The binder covers a patch of strands and an adjoining loop on the Veg protein from Eubacteriales, a surface that mixes small polar side chains with aromatic rings, a leucine and an aspartate.

Target sequence: MIDAKSVDNIRKVLESNVGQKVRLKANRGRRRSCEMEGVIADTYHNLFTVQVGTDSNSVQTLSYTYSDVLISNVELVVCSNNEKICTG

Starting minibinder, 90 residues: PIRLSARTTLRAARSLLAGEGSFEEQAELYEGVGHFFARHLPADLQVIGRDLLRAMRKPRKSGDLRVARKFLREFVRFPEFMAAFRRLMQ

The predicted pose of the binder on its target:
Amino acid sequence: MIDAKSVDNIRKVLESNVGQKVRLKANRGRRRSCEMEGVIADTYHNLFTVQVGTDSNSVQTLSYTYSDVLISNVELVVCSNNEKICTG
Amino acid sequence: PIRLSARTTLRAARSLLAGEGSFEEQAELYEGVGHFFARHLPADLQVIGRDLLRAMRKPRKSGDLRVARKFLREFVRFPEFMAAFRRLMQ
């Protein structure tokens, strides 16, 4: 169940972590996820971005909604303290 | 900077969500839509326009409009946004 207070909490946590290196696990349908590292770049009212590079010349910007975090379509762990960004 | 009315903003948003036009045409329309939202939506929703303009000005991924399009798609799903927009169309 998604409510507005849970989304607001996720937004606040993401806002406080802009610039932080995170490990990102995105679900790809077969329950196997793709793990990668990135930096939380921007936060907006209903979505945020993560900059991910797997190659020195291949930096990609991914975008997710705060709801994606809440329902675990994407999982984020702050690399510096191994704390998962999930407050619900 | 393009100046849009409510009706032309809706047409621009539909065109942008469909991915129509060259990069330069789309970038101009995103800027126009962002300015319209920041000026004409109710005060508590004007952040939508400011966020869209901020997304368009980020140089980290110049040439890629996919983030701006996802941003617009997520905004049009908010019921309060559509209600405010309908009032402007009257």

All structures and outcomes here come from a prediction model, not from measurement, and real binding may differ. Mutations are always in the binder, and each variant is made from, and compared with, the best design so far.

## V67T and K70R

On binder helix 4, Val67 grazes target Thr49 and Thr61, while Lys70 rests on target Ser63. What do V67T and K70R do together?

The calculation has no real preference, so neither is kept. Both substitutions are conservative, but the variant has no reliable pose from which to read contacts.

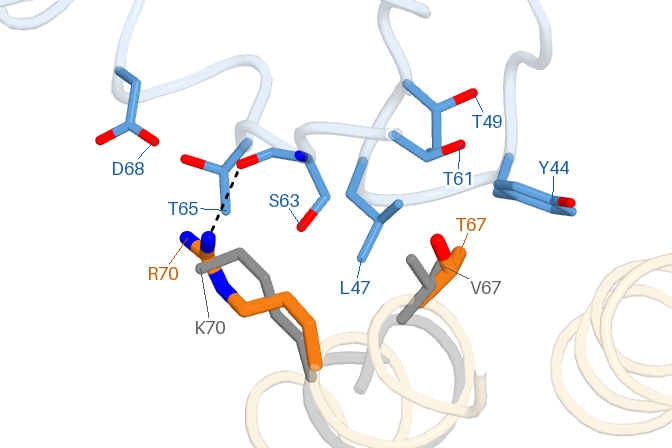
V67T and K70R near target Thr49, Thr61 and Ser63, with old side chains gray, new ones orange and target residues blue. Here and below, any dashes link polar atoms that lie close in one sampled model; the text counts only contacts that most of the models share.

## D51R and R54Y

On helix 3, Asp51 and Arg54 both lie against target Tyr44 and hydrogen-bond to the target backbone, at His45 and Thr43 respectively. How do D51R and R54Y fare?

The pair is disfavored, and its placement is uncertain. Reversing one charge and removing another may disrupt those bonds.

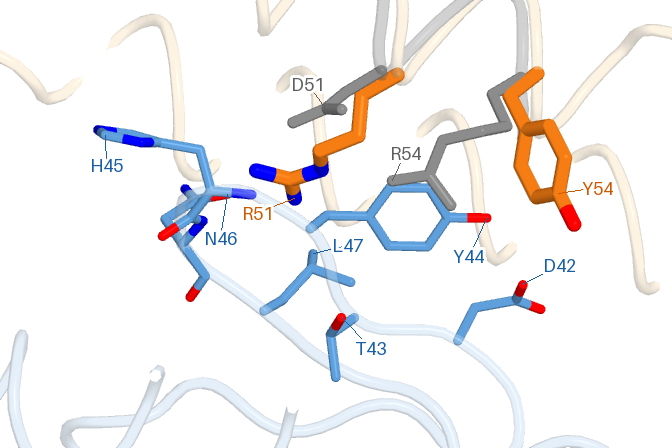
D51R and R54Y laid onto the earlier pose, near target Thr43, Tyr44 and His45.

## R54S and R60L

What if R54S shortens the arginine that reaches target Thr43 and Tyr44, while R60L replaces a helix 3 arginine with no stable contact?

The calculation disfavors this variant and gives no dependable pose. Serine's short reach and lack of charge could be responsible, though R60L may contribute.

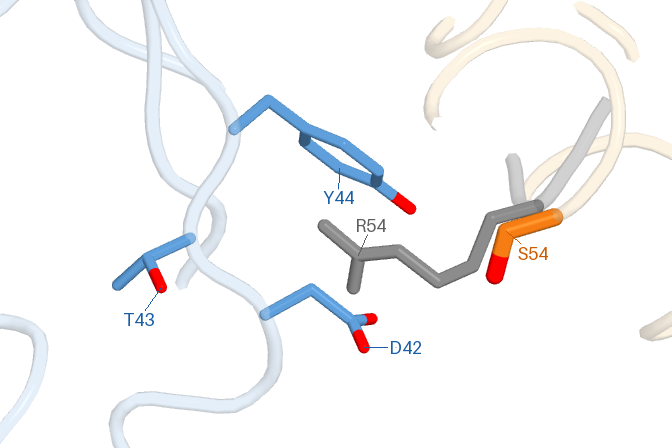
R54S beside target Asp42, Thr43 and Tyr44.

## K70H

Binder Lys70 leans on target Ser63. What happens when K70H puts a ring there?

It is strongly favored and carried forward. His70 hydrogen-bonds to target Ser63 and packs against both it and Tyr64, although binder Phe75 loses contact with target Asn46. A compact polar ring probably suits this strand by supplying packing and a hydrogen bond at once.

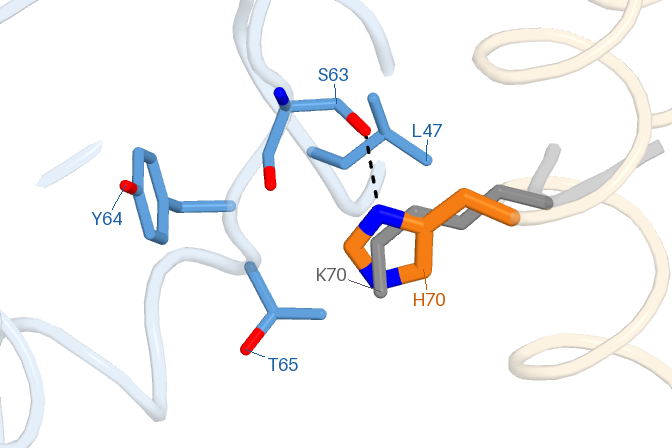
K70H beside target Leu47, Ser63 and Tyr64.

## E74D and F75N

Further along helix 4, Glu74 sits against target Thr65, and Phe75 now lacks a steady partner. What comes of E74D with F75N?

This combination is disfavored. Asn75 gains a hydrogen bond to target Asn46, but Asp74 only brushes target Asn46 and Thr65. Shortening the acid may cost more than the new bond returns.

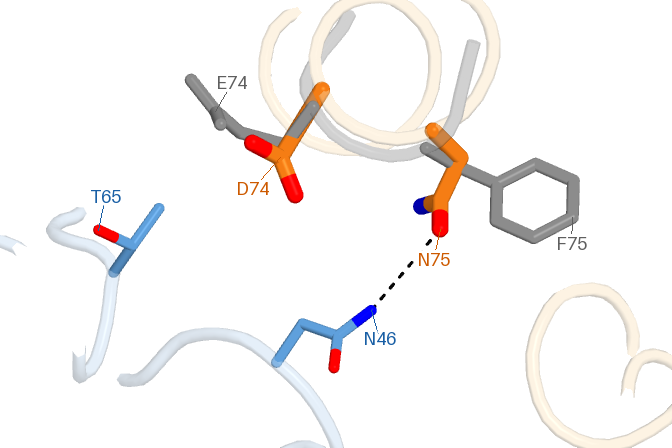
E74D and F75N beside target Asn46 and Thr65.

## D51Y and R66Q

Binder Asp51 contacts target Tyr44 and His45, while Arg66 on helix 4 just reaches target Gln60. How does the calculation treat D51Y with R66Q?

It strongly disfavors them and cannot place the binder reliably. Bulky tyrosine probably cannot reproduce aspartate's backbone bond, although the two mutations are not separated.

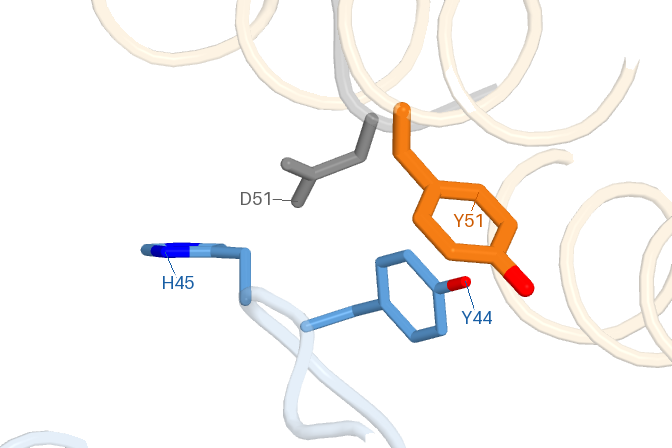
D51Y laid onto the earlier pose, near target Tyr44 and His45.

## H70G

Binder His70 engages target Ser63 and Tyr64. What if H70G removes its side chain?

Glycine is strongly disfavored, with no settled pose. It offers nothing to replace the ring's contacts and may also loosen the helix.

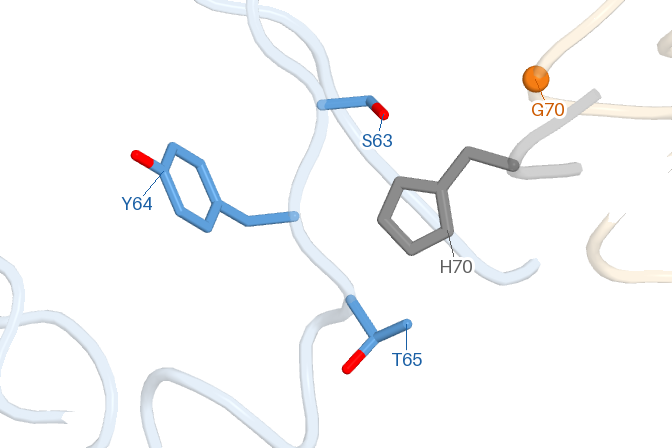
H70G near target Ser63 and Tyr64.

## H70D

Can another polar residue, through H70D, stand in for the histidine bonded to target Ser63?

The calculation disfavors it by a wide margin and leaves the pose unresolved. Aspartate can accept hydrogen bonds, so polarity alone seems insufficient; the missing ring or added charge may matter.

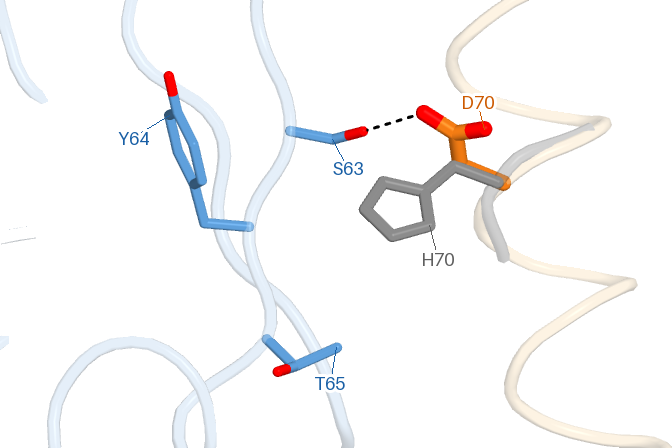
H70D near target Ser63 and Tyr64.

## D51I and R66L

With binder Asp51 bonded to the backbone of target His45 and binder Arg66 skimming target Gln60, what do the hydrophobic mutations D51I and R66L bring?

They are strongly disfavored, and no trustworthy pose emerges. Isoleucine's side chain cannot hydrogen-bond, a plausible cause, though R66L may share the blame.

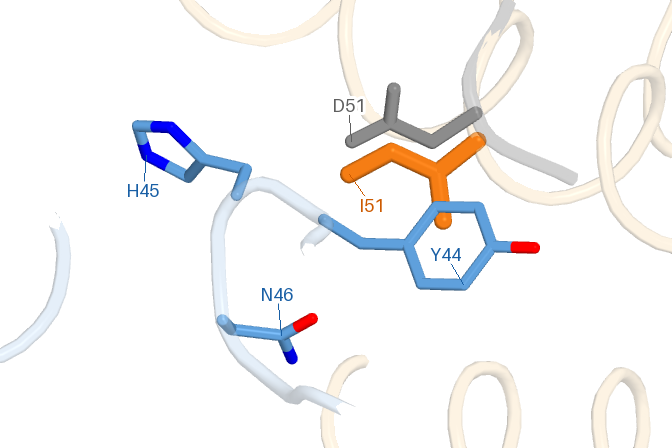
D51I laid onto the earlier pose, near target Tyr44, His45 and Asn46.

## R54H

Binder Arg54 lies along target Tyr44 and bonds to the backbone of target Thr43. How does R54H compare?

Histidine is disfavored here. It packs against Tyr44 and hydrogen-bonds to it, but the Thr43 bond is gone. The position may prefer a longer, positively charged side chain.

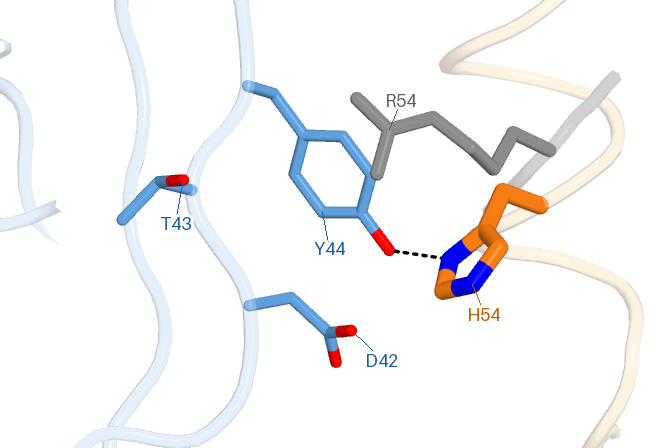
R54H beside target Asp42, Thr43 and Tyr44.

## E74A

What follows when E74A trims the glutamate resting on target Thr65?

The variant is heavily disfavored and has no reliable placement. Together with the earlier aspartate variant, this suggests that the position needs reach.

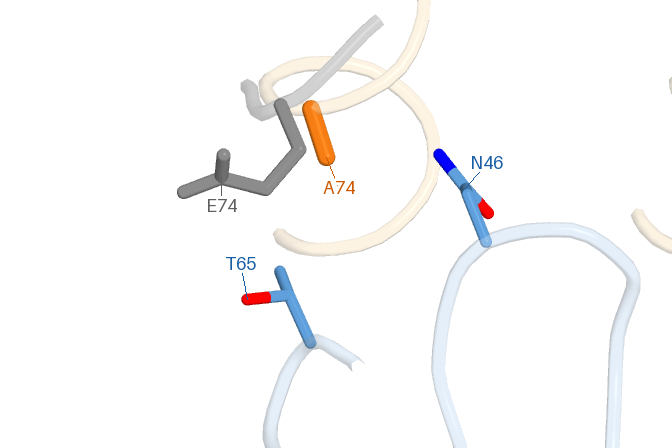
E74A near target Asn46 and Thr65.

## H70I

Binder His70 both packs and hydrogen-bonds at target Ser63. Does the purely hydrophobic side chain of H70I suit that spot?

The calculation strongly disfavors it, without settling on a pose. Bulk alone apparently cannot replace histidine's flat shape and polar nitrogens.

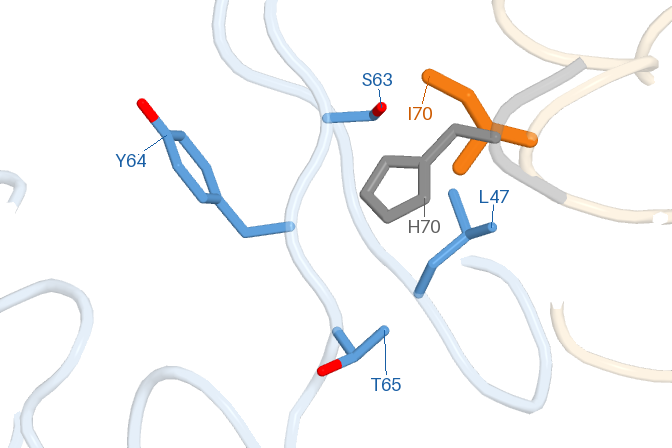
H70I near target Leu47, Ser63 and Tyr64.

## A55I

On helix 3, Ala55 touches target Tyr44 with a single methyl group. What does enlarging it through A55I do?

Isoleucine is strongly favored and joins His70 in the best design so far. It contacts the same tyrosine, and binder Phe75 regains contact with target His45. The larger hydrophobic side chain probably covers more of the tyrosine ring.

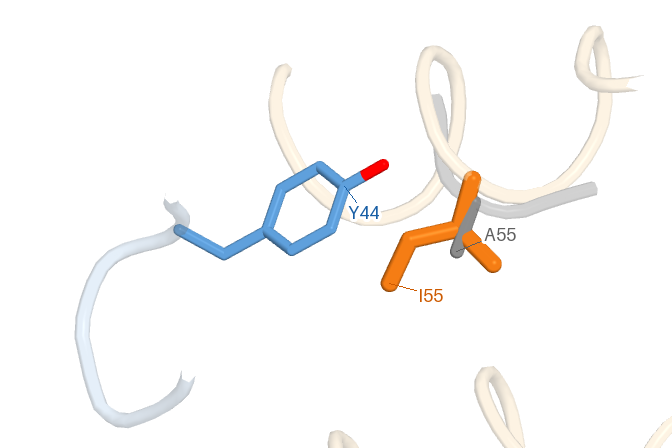
A55I beside target Tyr44.

## K61L

Lys61 on helix 3 makes glancing contact with target Asn57 and Val59. Does K61L matter?

It is neither favored nor disfavored, so lysine stays. Leu61 has no persistent target contact, consistent with a position at the margin of the interface.

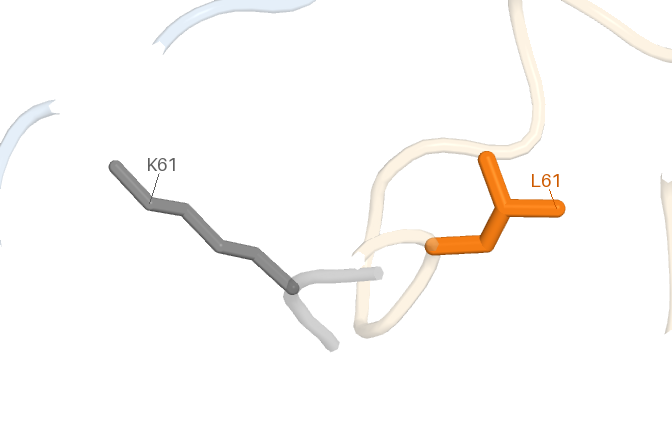
K61L, with the old binder laid onto the new pose and no target residue close enough to draw.

## F75T and F78D

Binder Phe75 lies against target His45, while Phe78, in a binder loop, now has no steady contact. How do the polar replacements F75T and F78D fare?

The calculation favors the pair, and both are carried forward. Thr75 hydrogen-bonds to target Asn46, and binder Phe71 gains a backbone hydrogen bond to the same residue. Asp78 has no lasting target contact. The new bonds may explain the gain, but neither mutation is tested alone.

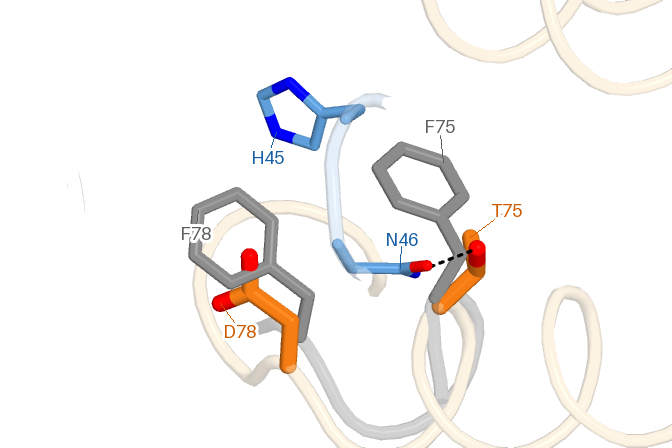
F75T and F78D near target His45 and Asn46.

## R54K

What if R54K keeps the positive charge of the arginine that contacts target Thr43 and Tyr44?

The result is about even, and arginine remains. Lys54 only grazes Tyr44. Binder Arg57 takes over from Lys58 in the salt bridge to target Asp42, binder Arg66 bonds to the backbone of target Thr61, and binder Phe71 meets target His45. These shifts may offset the lost Thr43 bond.

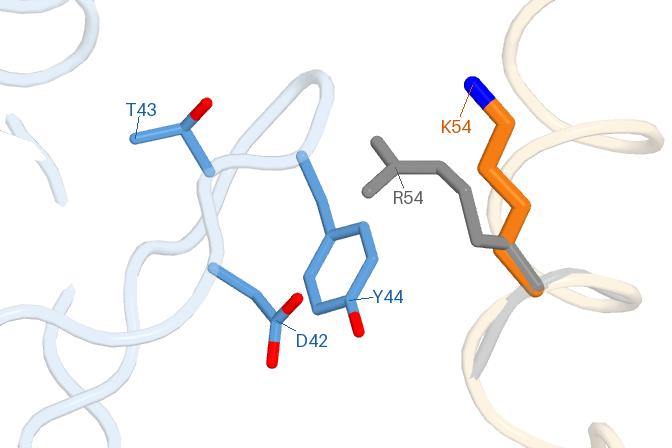
R54K beside target Asp42, Thr43 and Tyr44.

## K58E

Lys58 on helix 3 forms a salt bridge with target Asp42. What does reversing its charge with K58E do?

The calculation is essentially indifferent, and lysine is retained. Glu58 makes no stable contact, but binder Arg54 now pairs with Asp42 and binder Val67 packs against target Ser63. A neighboring positive residue can apparently take over the bridge.

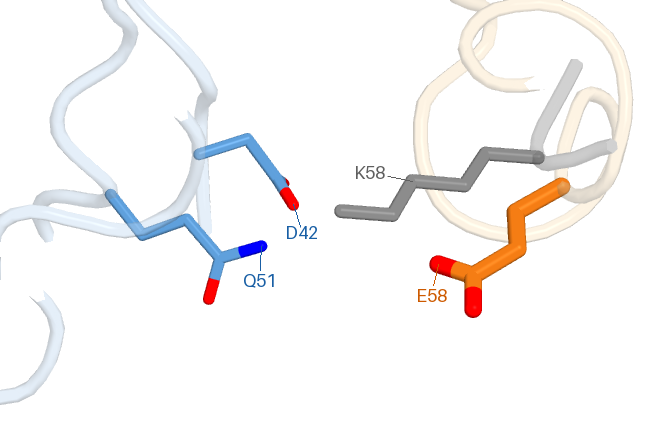
K58E near target Asp42 and Gln51.

## D51F and F71I

Binder Asp51 bonds to target His45, and Phe71 on helix 4 nestles against target Tyr44, Asn46 and Leu47. What is the effect of D51F with F71I?

The variant is strongly disfavored, with no dependable pose. It removes both a hydrogen-bonding group and a central aromatic ring, and either loss could be responsible.

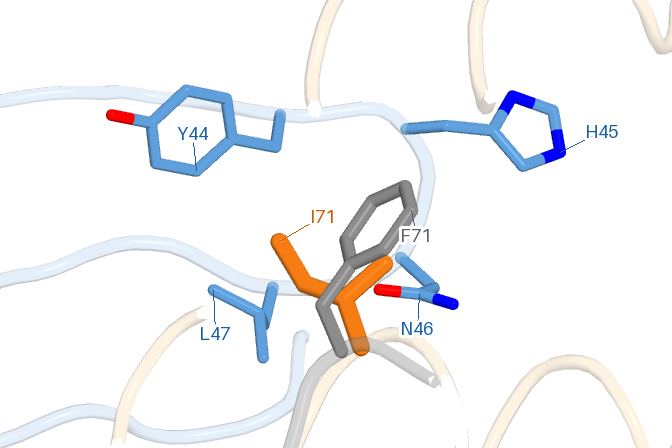
F71I laid onto the earlier pose, near target Tyr44, Asn46 and Leu47.

## D51W

How does D51W alone fare, replacing the aspartate that rests on target Tyr44 and bonds to the backbone of target His45?

The calculation strongly disfavors it. Trp51 packs against both residues but lacks the hydrogen bond. Binder Arg54 trades its contacts with target Thr43 and Tyr44 for a salt bridge to Asp42, binder Phe71 shifts its packing from target Asn46 to His45, and binder Val67 meets target Thr61. Extra bulk seems a poor substitute for a small, well-placed polar group.

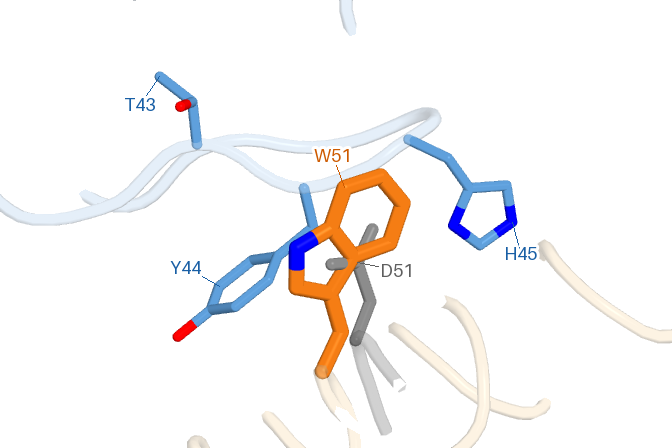
D51W beside target Thr43, Tyr44 and His45.

## The resulting design

The best design overall carries K70H, A55I, F75T and F78D. It is strongly favored over the start, and its interface is predicted with confidence.

Final sequence: PIRLSARTTLRAARSLLAGEGSFEEQAELYEGVGHFFARHLPADLQVIGRDLLRIMRKPRKSGDLRVARHFLRETVRDPEFMAAFRRLMQ

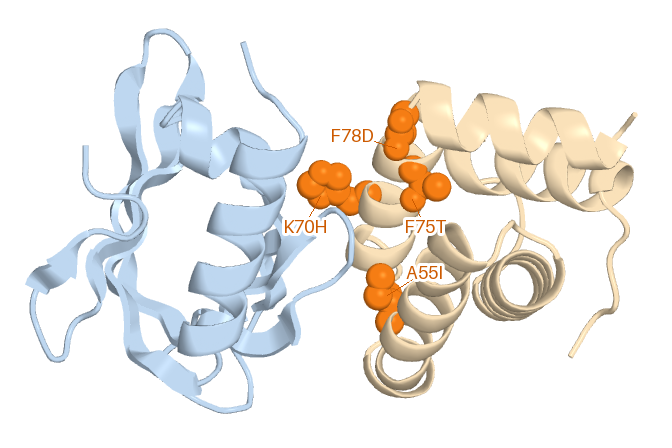
The final complex, with the target pale blue, the binder pale orange and side chains that differ from the start as orange spheres.

## What does this target want from a binder?

On binder helix 3, the predictions favor surrounding target Tyr44 with a hydrophobic isoleucine at 55, an aspartate at 51 that bonds to the backbone of target His45, and a long, positive side chain at 54, either arginine or lysine.

On helix 4, they favor histidine at 70, which bonds to target Ser63 and packs against target Leu47 and Tyr64, and glutamate at 74, long enough to reach target Asn46 and Thr65. Binder Phe71 provides central aromatic packing, though it is never changed alone. Thr75, bonded to target Asn46, is favored in combination with Asp78. Binder positions 58 and 61 tolerate the substitutions tried.

The predictions argue against glycine, aspartate or isoleucine at 70, against shortening 74, and against giving up the long, positive side chain at 54. Every variant with a larger or hydrophobic residue at 51 is also disfavored. Added hydrophobic bulk appears useful where it extends an existing nonpolar contact, and costly where it displaces a well-placed hydrogen bond.